Antibody variants against a DUF2750 domain protein

The surface this antibody Fv covers on the DUF2750 domain-containing protein from Pseudomonadota combines a helical stretch, which mixes charged and hydrophobic side chains, with neighbouring strands and loops.

The target sequence is: MSAHPKKIENVLRLDAQSRCEYFLRKVADSEVVWSLFDQGWATASAGATTVVPFWPEEAFATLCATDQWQGFRPKAIALEDFLERWLPGMANDQRSCAVFAAPSDRGTLMSPMDLEKSIRREREQYE

The starting design is: VH: QVQLQQSGPRLVRPSQTLSLTCAISGDSVSSTGVLWSWIRQSPSRGLEWLGRTYYYSKWRNDYAVSVKSRITVNPDTSRNQFTLQLNSVTPEDTALYYCARSDDNPFQAPVQYWGQGTLVTVSS VL: QSALTQPASVSGSPGQSITISCTGTSSDGGYLGGVSWYQQHPDKAPKVLLYDVSKRASGVSSRFSGSKSGNTASLTISGLQAEDQADYHCSSLTDNSLIVFGGGTKLTVL

In silico complex, binder last:
Amino acid sequence: MSAHPKKIENVLRLDAQSRCEYFLRKVADSEVVWSLFDQGWATASAGATTVVPFWPEEAFATLCATDQWQGFRPKAIALEDFLERWLPGMANDQRSCAVFAAPSDRGTLMSPMDLEKSIRREREQYE
Amino acid sequence: QVQLQQSGPRLVRPSQTLSLTCAISGDSVSSTGVLWSWIRQSPSRGLEWLGRTYYYSKWRNDYAVSVKSRITVNPDTSRNQFTLQLNSVTPEDTALYYCARSDDNPFQAPVQYWGQGTLVTVSS
Amino acid sequence: QSALTQPASVSGSPGQSITISCTGTSSDGGYLGGVSWYQQHPDKAPKVLLYDVSKRASGVSSRFSGSKSGNTASLTISGLQAEDQADYHCSSLTDNSLIVFGGGTKLTVL
């Protein structure tokens, strides 16, 4: 079920830090992370570093499928796979995470290890 | 250095089970984030990934659709090895079989380590 | 057929450059974001040359380079040498992170 349009507008008005906090709470609760896919996962560059974007909900990923990512579609990643396979693999490849980008900005850049710790800390609040 | 050493019979009769073993040195079959695969090669089909076993808190498997109904790949932690079992073989399963190791990664997974290969002939 | 399409054969003379293509098919869900290339000499296991499209494996000559444009990845061998005569394979990951291989290309050095 897509997010309600008014909720989408309100969340997008948050600054990058507040959207990062929203991301952590939402993925800990829903147990799913979103990125963009078109014959390969979406990436971008931040200097020499390859950056991979992640969103808390399908609707937000869809809104960012523009410019270099035009034609990409949102694709879900189970949180268990994200924590156990994605983030360690990205750390090994020295890739970074762009947490909850919006049309207006790139979101929060985090290392895979820091993102993993933050999500696991957030999950402890629901146990 | 990681090394993979294969063993098993080279001749199998149709309808029987093809069984191969891959012994690992320089690594543990239970290493988290490592994929242990079987790949075969024939003149008509080239390289074909068949399936894998790997450990993330528990043992998991993925199999190619083409063989999913007939294949099993199992770890043996006590002997530090993993096996291929392919049931109900036909002459079309004649191929050079490789065991292989790669690191798990959603963006790229080069097969860095290969066994020496075992040519298995399926014939009456 | 194979989810990744390669030419069956290519040839070149010593000192020349040659390119081998690897094209994903939409019907098989081909993926080209993390293409790897392997060299295989007769009676030997494949050996990784390139991974992640253009990154060279340890010890691989800079004569080997990789690129991607659209749905096609390319392996280029410059300064062709006799020992480059081999089979070359591309591989990619499916959208479920399973490995698929191209059909292979036989390179002949004339």

All structures and binding effects described here come from computation, and none has been measured. Binder residues carry HC or LC for the heavy or light chain, unprefixed residues belong to the target, and numbering is sequential along each chain. Each candidate is made from, and compared with, the working design, meaning the best one so far.

The first candidate is HC Y56K + LC Y31F. HC Y56 in CDR-H2 rests against E84 and R85, and LC Y31 in CDR-L1 against F37 and Q39. Relative to the start, the pair sharply lowers predicted affinity, and no reliable bound arrangement emerges. An added positive charge near R85 may be unwelcome, but the effects of the two mutations cannot be separated.

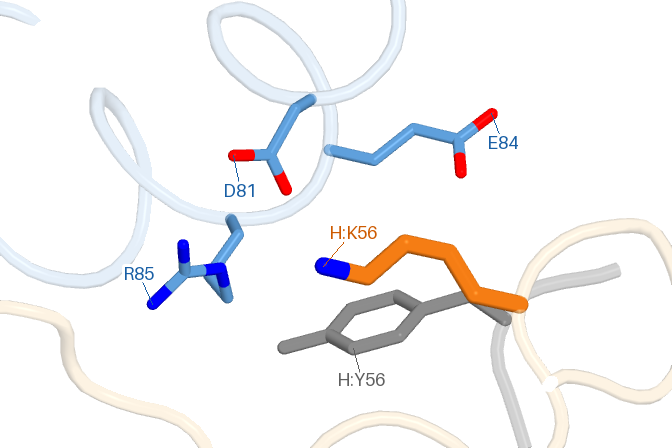
HC Y56K is shown with the old side chain gray, the new one orange and target residues D81, E84 and R85 blue. These views use one predicted model apiece and draw its polar contacts as dashes; the description keeps to bonds found in a majority of the models.

HC K58R changes a CDR-H2 lysine that has no lasting contact with the target. In the model it likely favors complex formation, and it joins the working design. The arginine keeps the positive charge and finds no consistent partner in this candidate either, so the contacts do not explain the gain.

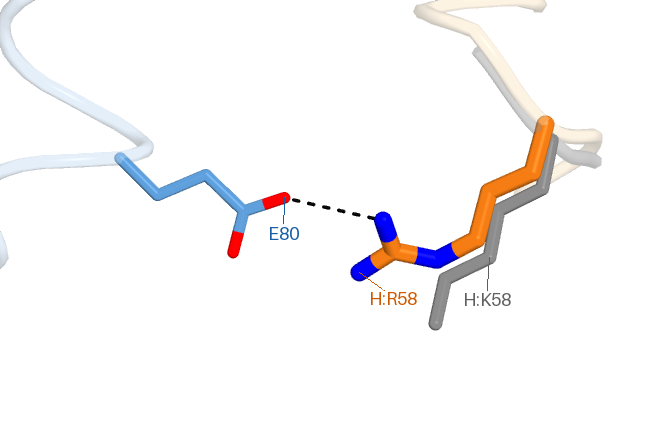
HC K58R with target residue E80.

HC P106I replaces the CDR-H3 proline that sits against W86. After this mutation the binder is predicted to hold the target more loosely than the working design does. Isoleucine touches both R85 and W86, while LC D95 trades a backbone hydrogen bond to K75 for a salt bridge. Proline's restraint on the loop may be worth more than the wider contact.

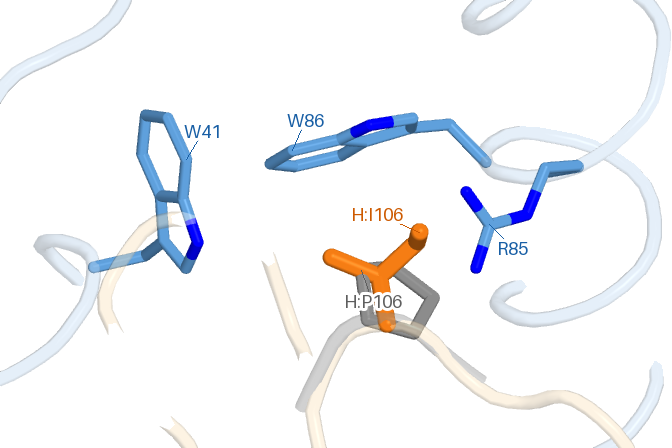
HC P106I with target residues W41, R85 and W86.

HC D104S + HC P106L changes the same proline along with the CDR-H3 aspartate that forms a salt bridge to R85. The computed outcome is strongly negative for binding, and the antibody's position becomes uncertain. Losing a charge pair and loosening the loop could both contribute.

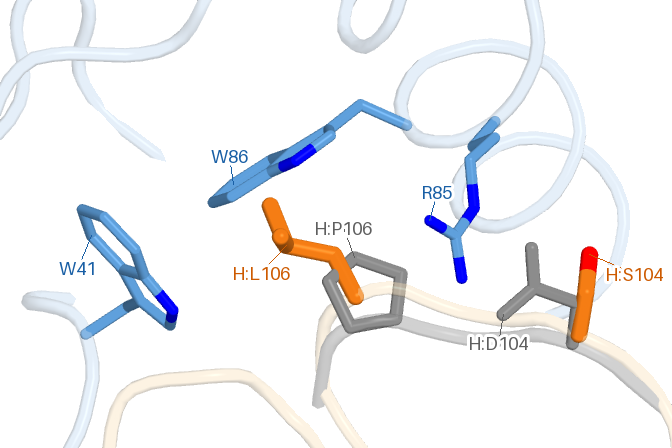
HC D104S + HC P106L laid onto the earlier design's pose, with target residues W41, R85 and W86.

HC Y54F removes the hydroxyl from a CDR-H2 ring that lies against R85. With it, the modelled complex seems more tightly bound, and the mutation is kept. Phenylalanine preserves that contact, and LC D95 gains a salt bridge to K75. The ring appears to be the useful part, and the hydroxyl may only add a cost when shielded from water.

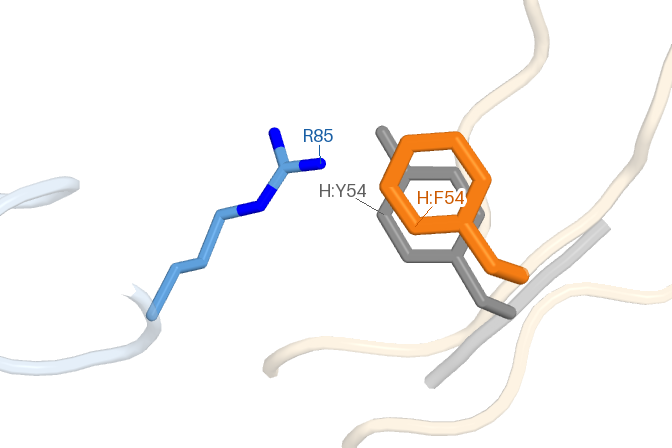
HC Y54F with target residue R85.

HC G33L adds a side chain at a CDR-H1 glycine that makes no regular target contact. With the working design as the baseline, it lowers predicted affinity. Leucine reaches P88, but the new contact perhaps fails to repay the crowding or the loss of glycine's backbone freedom.

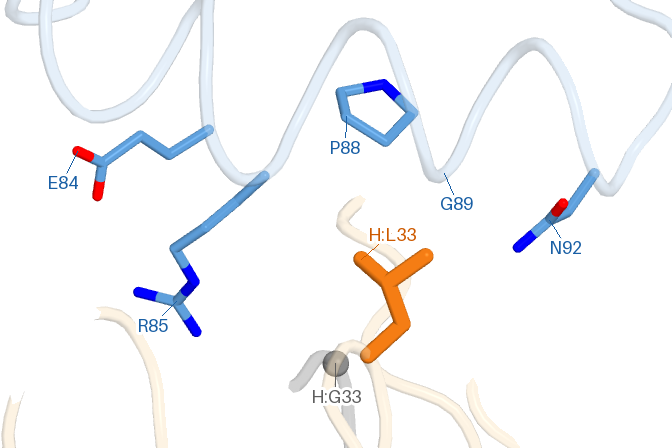
HC G33L with target residues E84, R85, P88, G89 and N92.

LC G34Y enlarges a CDR-L1 glycine, also without a stable partner. The prediction is that it likely disfavors complex formation. Tyrosine lies against G40 and W41 and hydrogen bonds to the W41 backbone, contacts that do not account for a loss. Fitting the ring may strain the loop.

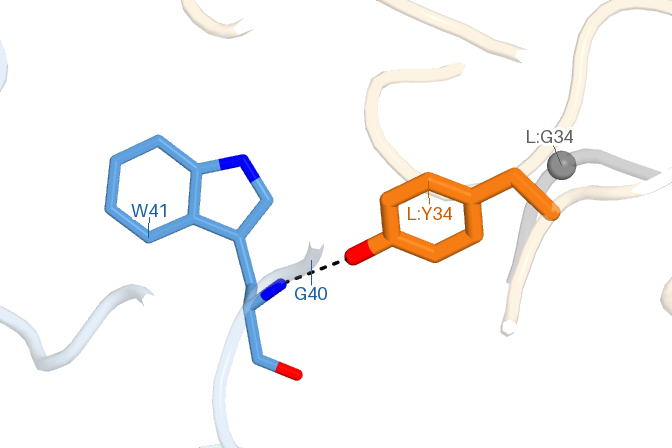
LC G34Y with target residues G40 and W41.

HC F107Y adds a hydroxyl to the CDR-H3 phenylalanine nestled among W41, V52, W86, M90 and R95. The binder is then expected to hold on far more loosely, and it cannot be placed on the target with confidence. This largely hydrophobic pocket probably offers the hydroxyl neither room nor a good hydrogen bond.

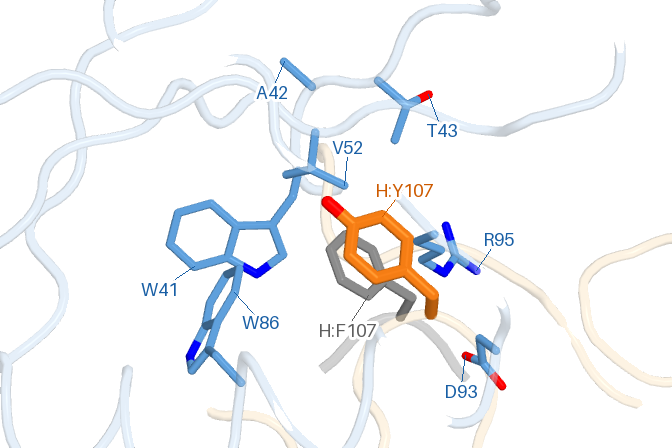
HC F107Y laid onto the earlier design's pose, with target residues including W41, V52, W86, D93 and R95.

HC N105V replaces the CDR-H3 asparagine that hydrogen bonds to D93. Against the working design, the computed result is heavily negative for binding, with no well-defined complex. Valine's side chain cannot donate a hydrogen bond, so it plausibly leaves the D93 carboxylate facing a nonpolar group.

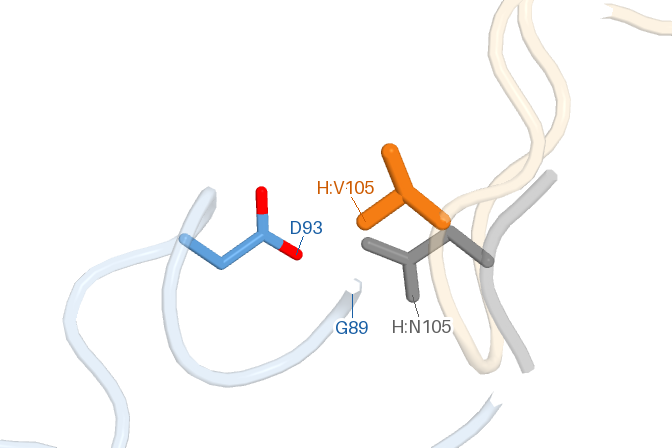
HC N105V laid onto the earlier design's pose, with target residues G89 and D93.

LC D52P substitutes the CDR-L2 aspartate that pairs with R95 in a salt bridge. The predicted complex seems much more loosely bound, and its geometry is unresolved. Proline removes the negative charge and may also distort the loop's backbone.

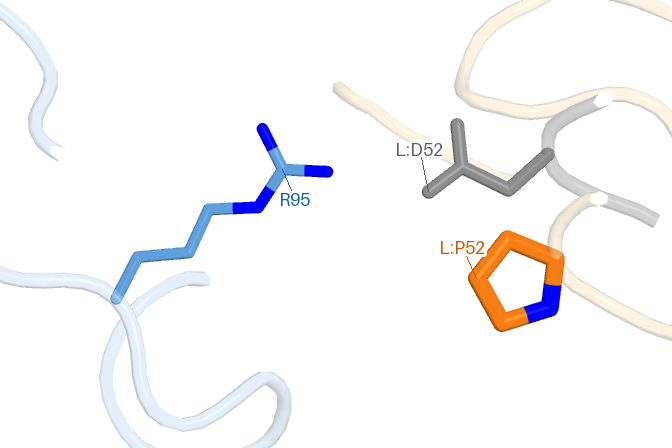
LC D52P with target residue R95.

HC Y56P + LC G30S changes the tyrosine lying on E84 and R85 and a CDR-L1 glycine that grazes Q39. Together they raise predicted affinity over the working design, and both are carried forward. The proline only brushes E84 and R85, as the serine does F37 and Q39. HC D104 now presses against R85, while HC R60 loses its salt bridge to E84. The antibody may settle better around R85, though neither mutation can be credited alone.

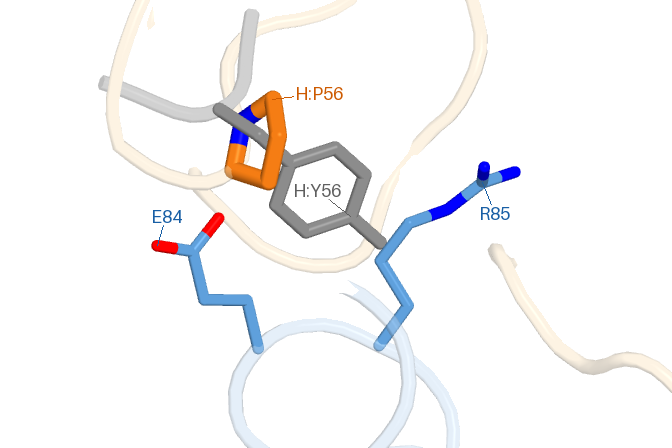
HC Y56P with target residues E84 and R85.

HC N105T alters the asparagine that at this stage hydrogen bonds to both D93 and the G89 backbone. By the calculation, it likely disfavors complex formation. Threonine keeps the bond to D93 but loses the one to G89, and HC D104 no longer presses on R85. The drop is milder than with valine, suggesting that a hydroxyl does part of the job while the longer amide reaches both partners.

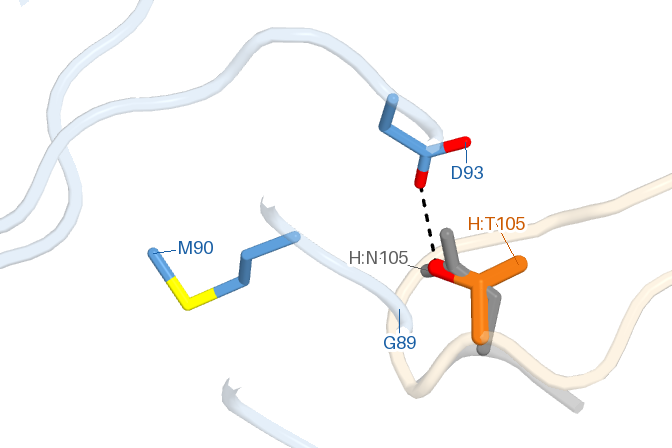
HC N105T with target residues G89, M90 and D93.

HC R60N replaces a CDR-H2 arginine that forms a salt bridge with D81 and lies near the like charge of R85. Afterward the binder's predicted grip is far looser than the working design's, and no dependable binding mode appears. The pairing with D81, which a short neutral side chain cannot reproduce, probably outweighs any repulsion from R85.

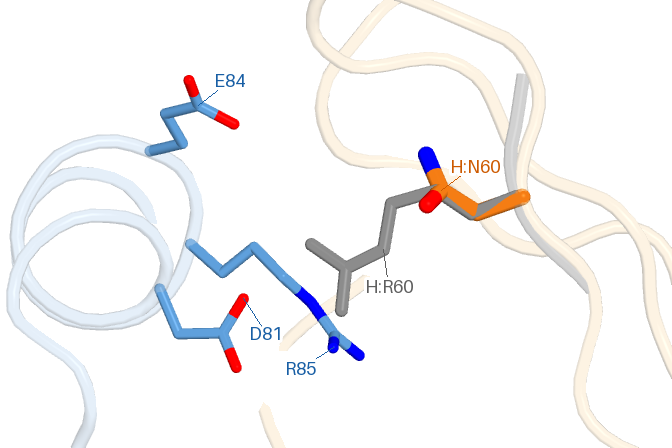
HC R60N laid onto the earlier design's pose, with target residues D81, E84 and R85.

LC N96G removes a CDR-L3 side chain in glancing contact with K75. The computed outcome is flat for binding, so the working design keeps its asparagine. Glycine makes no persistent contact, which suggests that this light touch contributes little.

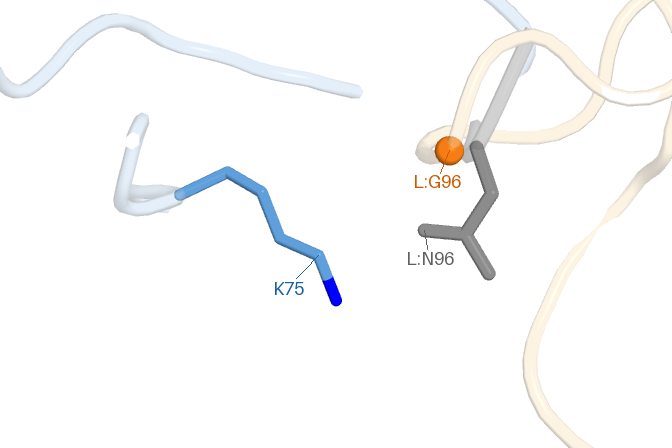
LC N96G with target residue K75.

LC D52S puts a small, neutral, polar residue in place of the aspartate paired with R95. The modelled complex seems more loosely bound, and serine finds no steady partner. Since serine is unlikely to disturb the backbone much, the salt bridge itself appears to matter, and proline's larger penalty may reflect added distortion.

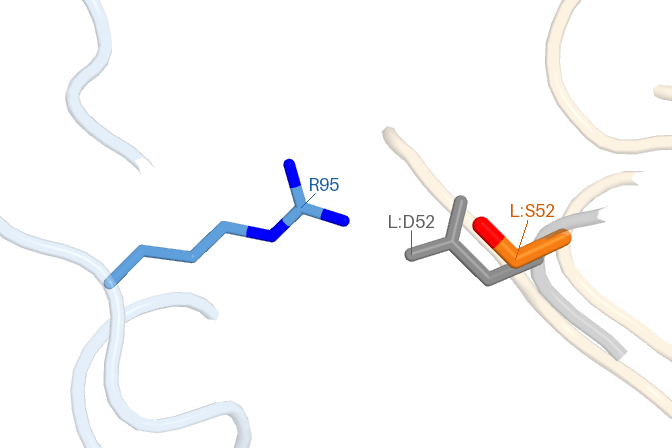
LC D52S with target residue R95.

HC D104Y + HC N105V changes adjacent CDR-H3 residues, the aspartate that lies against R85 and pairs with its charge, and the asparagine bonded to G89 and D93. Predicted affinity falls far below the working design's, and no trustworthy placement remains. Valine alone is already very costly in an earlier candidate, so this says little about the tyrosine.

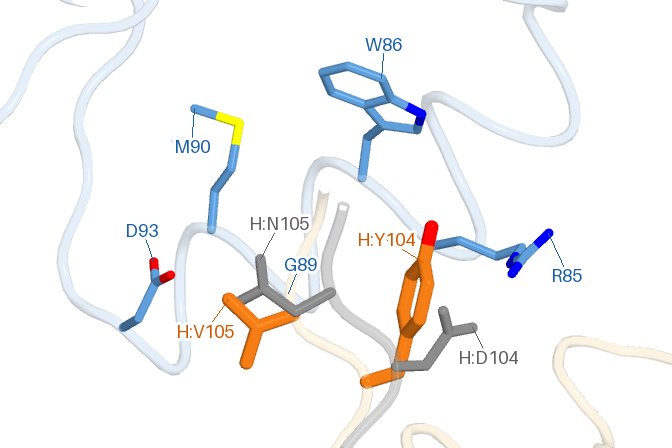
HC D104Y + HC N105V laid onto the earlier design's pose, with target residues R85, W86, G89, M90 and D93.

LC G33N changes a CDR-L1 glycine that skims Q39 and G40. In the prediction it likely favors complex formation, and it is kept. Asparagine fits against F37 and G40, and its backbone hydrogen bonds to that of Q39. Framework residue LC N71 also gains a hydrogen bond to Q39. A modest polar side chain here may help seat the light chain along this target loop.

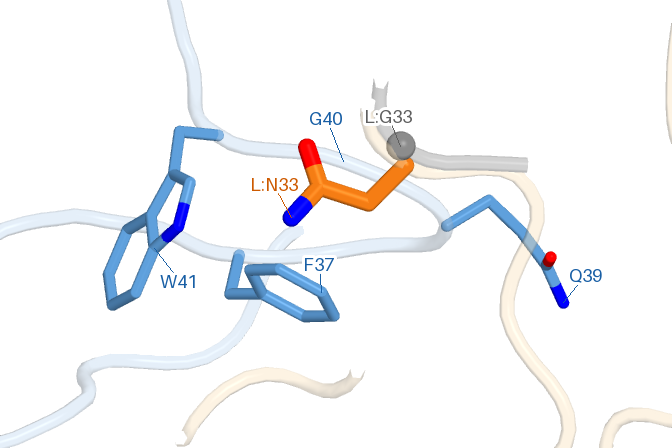
LC G33N with target residues F37, Q39, G40 and W41.

This last candidate is the best overall and is predicted to bind far better than the start. It carries HC Y54F + HC Y56P + HC K58R + LC G30S + LC G33N.

Its sequence is: VH: QVQLQQSGPRLVRPSQTLSLTCAISGDSVSSTGVLWSWIRQSPSRGLEWLGRTFYPSRWRNDYAVSVKSRITVNPDTSRNQFTLQLNSVTPEDTALYYCARSDDNPFQAPVQYWGQGTLVTVSS VL: QSALTQPASVSGSPGQSITISCTGTSSDGSYLNGVSWYQQHPDKAPKVLLYDVSKRASGVSSRFSGSKSGNTASLTISGLQAEDQADYHCSSLTDNSLIVFGGGTKLTVL

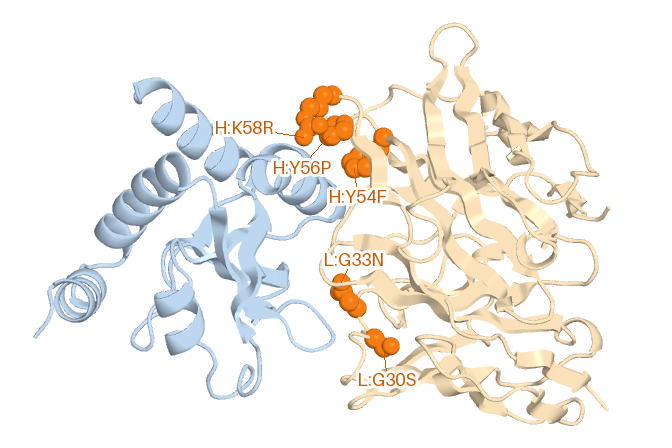
The whole final complex, with the target pale blue, the binder pale orange and the side chains that differ from the start as orange spheres.

The predictions favor an interface built around CDR-H3: phenylalanine at HC 107 in the hydrophobic pocket, proline at HC 106 against W86, and asparagine at HC 105 bonding to G89 and D93. Around this they favor complementary charges, with HC R60 facing D81 and LC D52 facing R95. HC D104 opposite R85 fits the pattern, although it is never changed alone. The final model also pairs LC D95, which is never varied, with K75, and HC R58 with E80.

Toward the edges, the predictions prefer phenylalanine to tyrosine at HC 54 and asparagine to glycine at LC 33, and they support HC P56 and LC S30 only as a pair. They argue against a hydroxyl on the pocket ring, a nonpolar residue at HC 105, removal of the charges that meet D81 and R95, and bulky replacements for HC G33 or LC G34, even when those add contacts.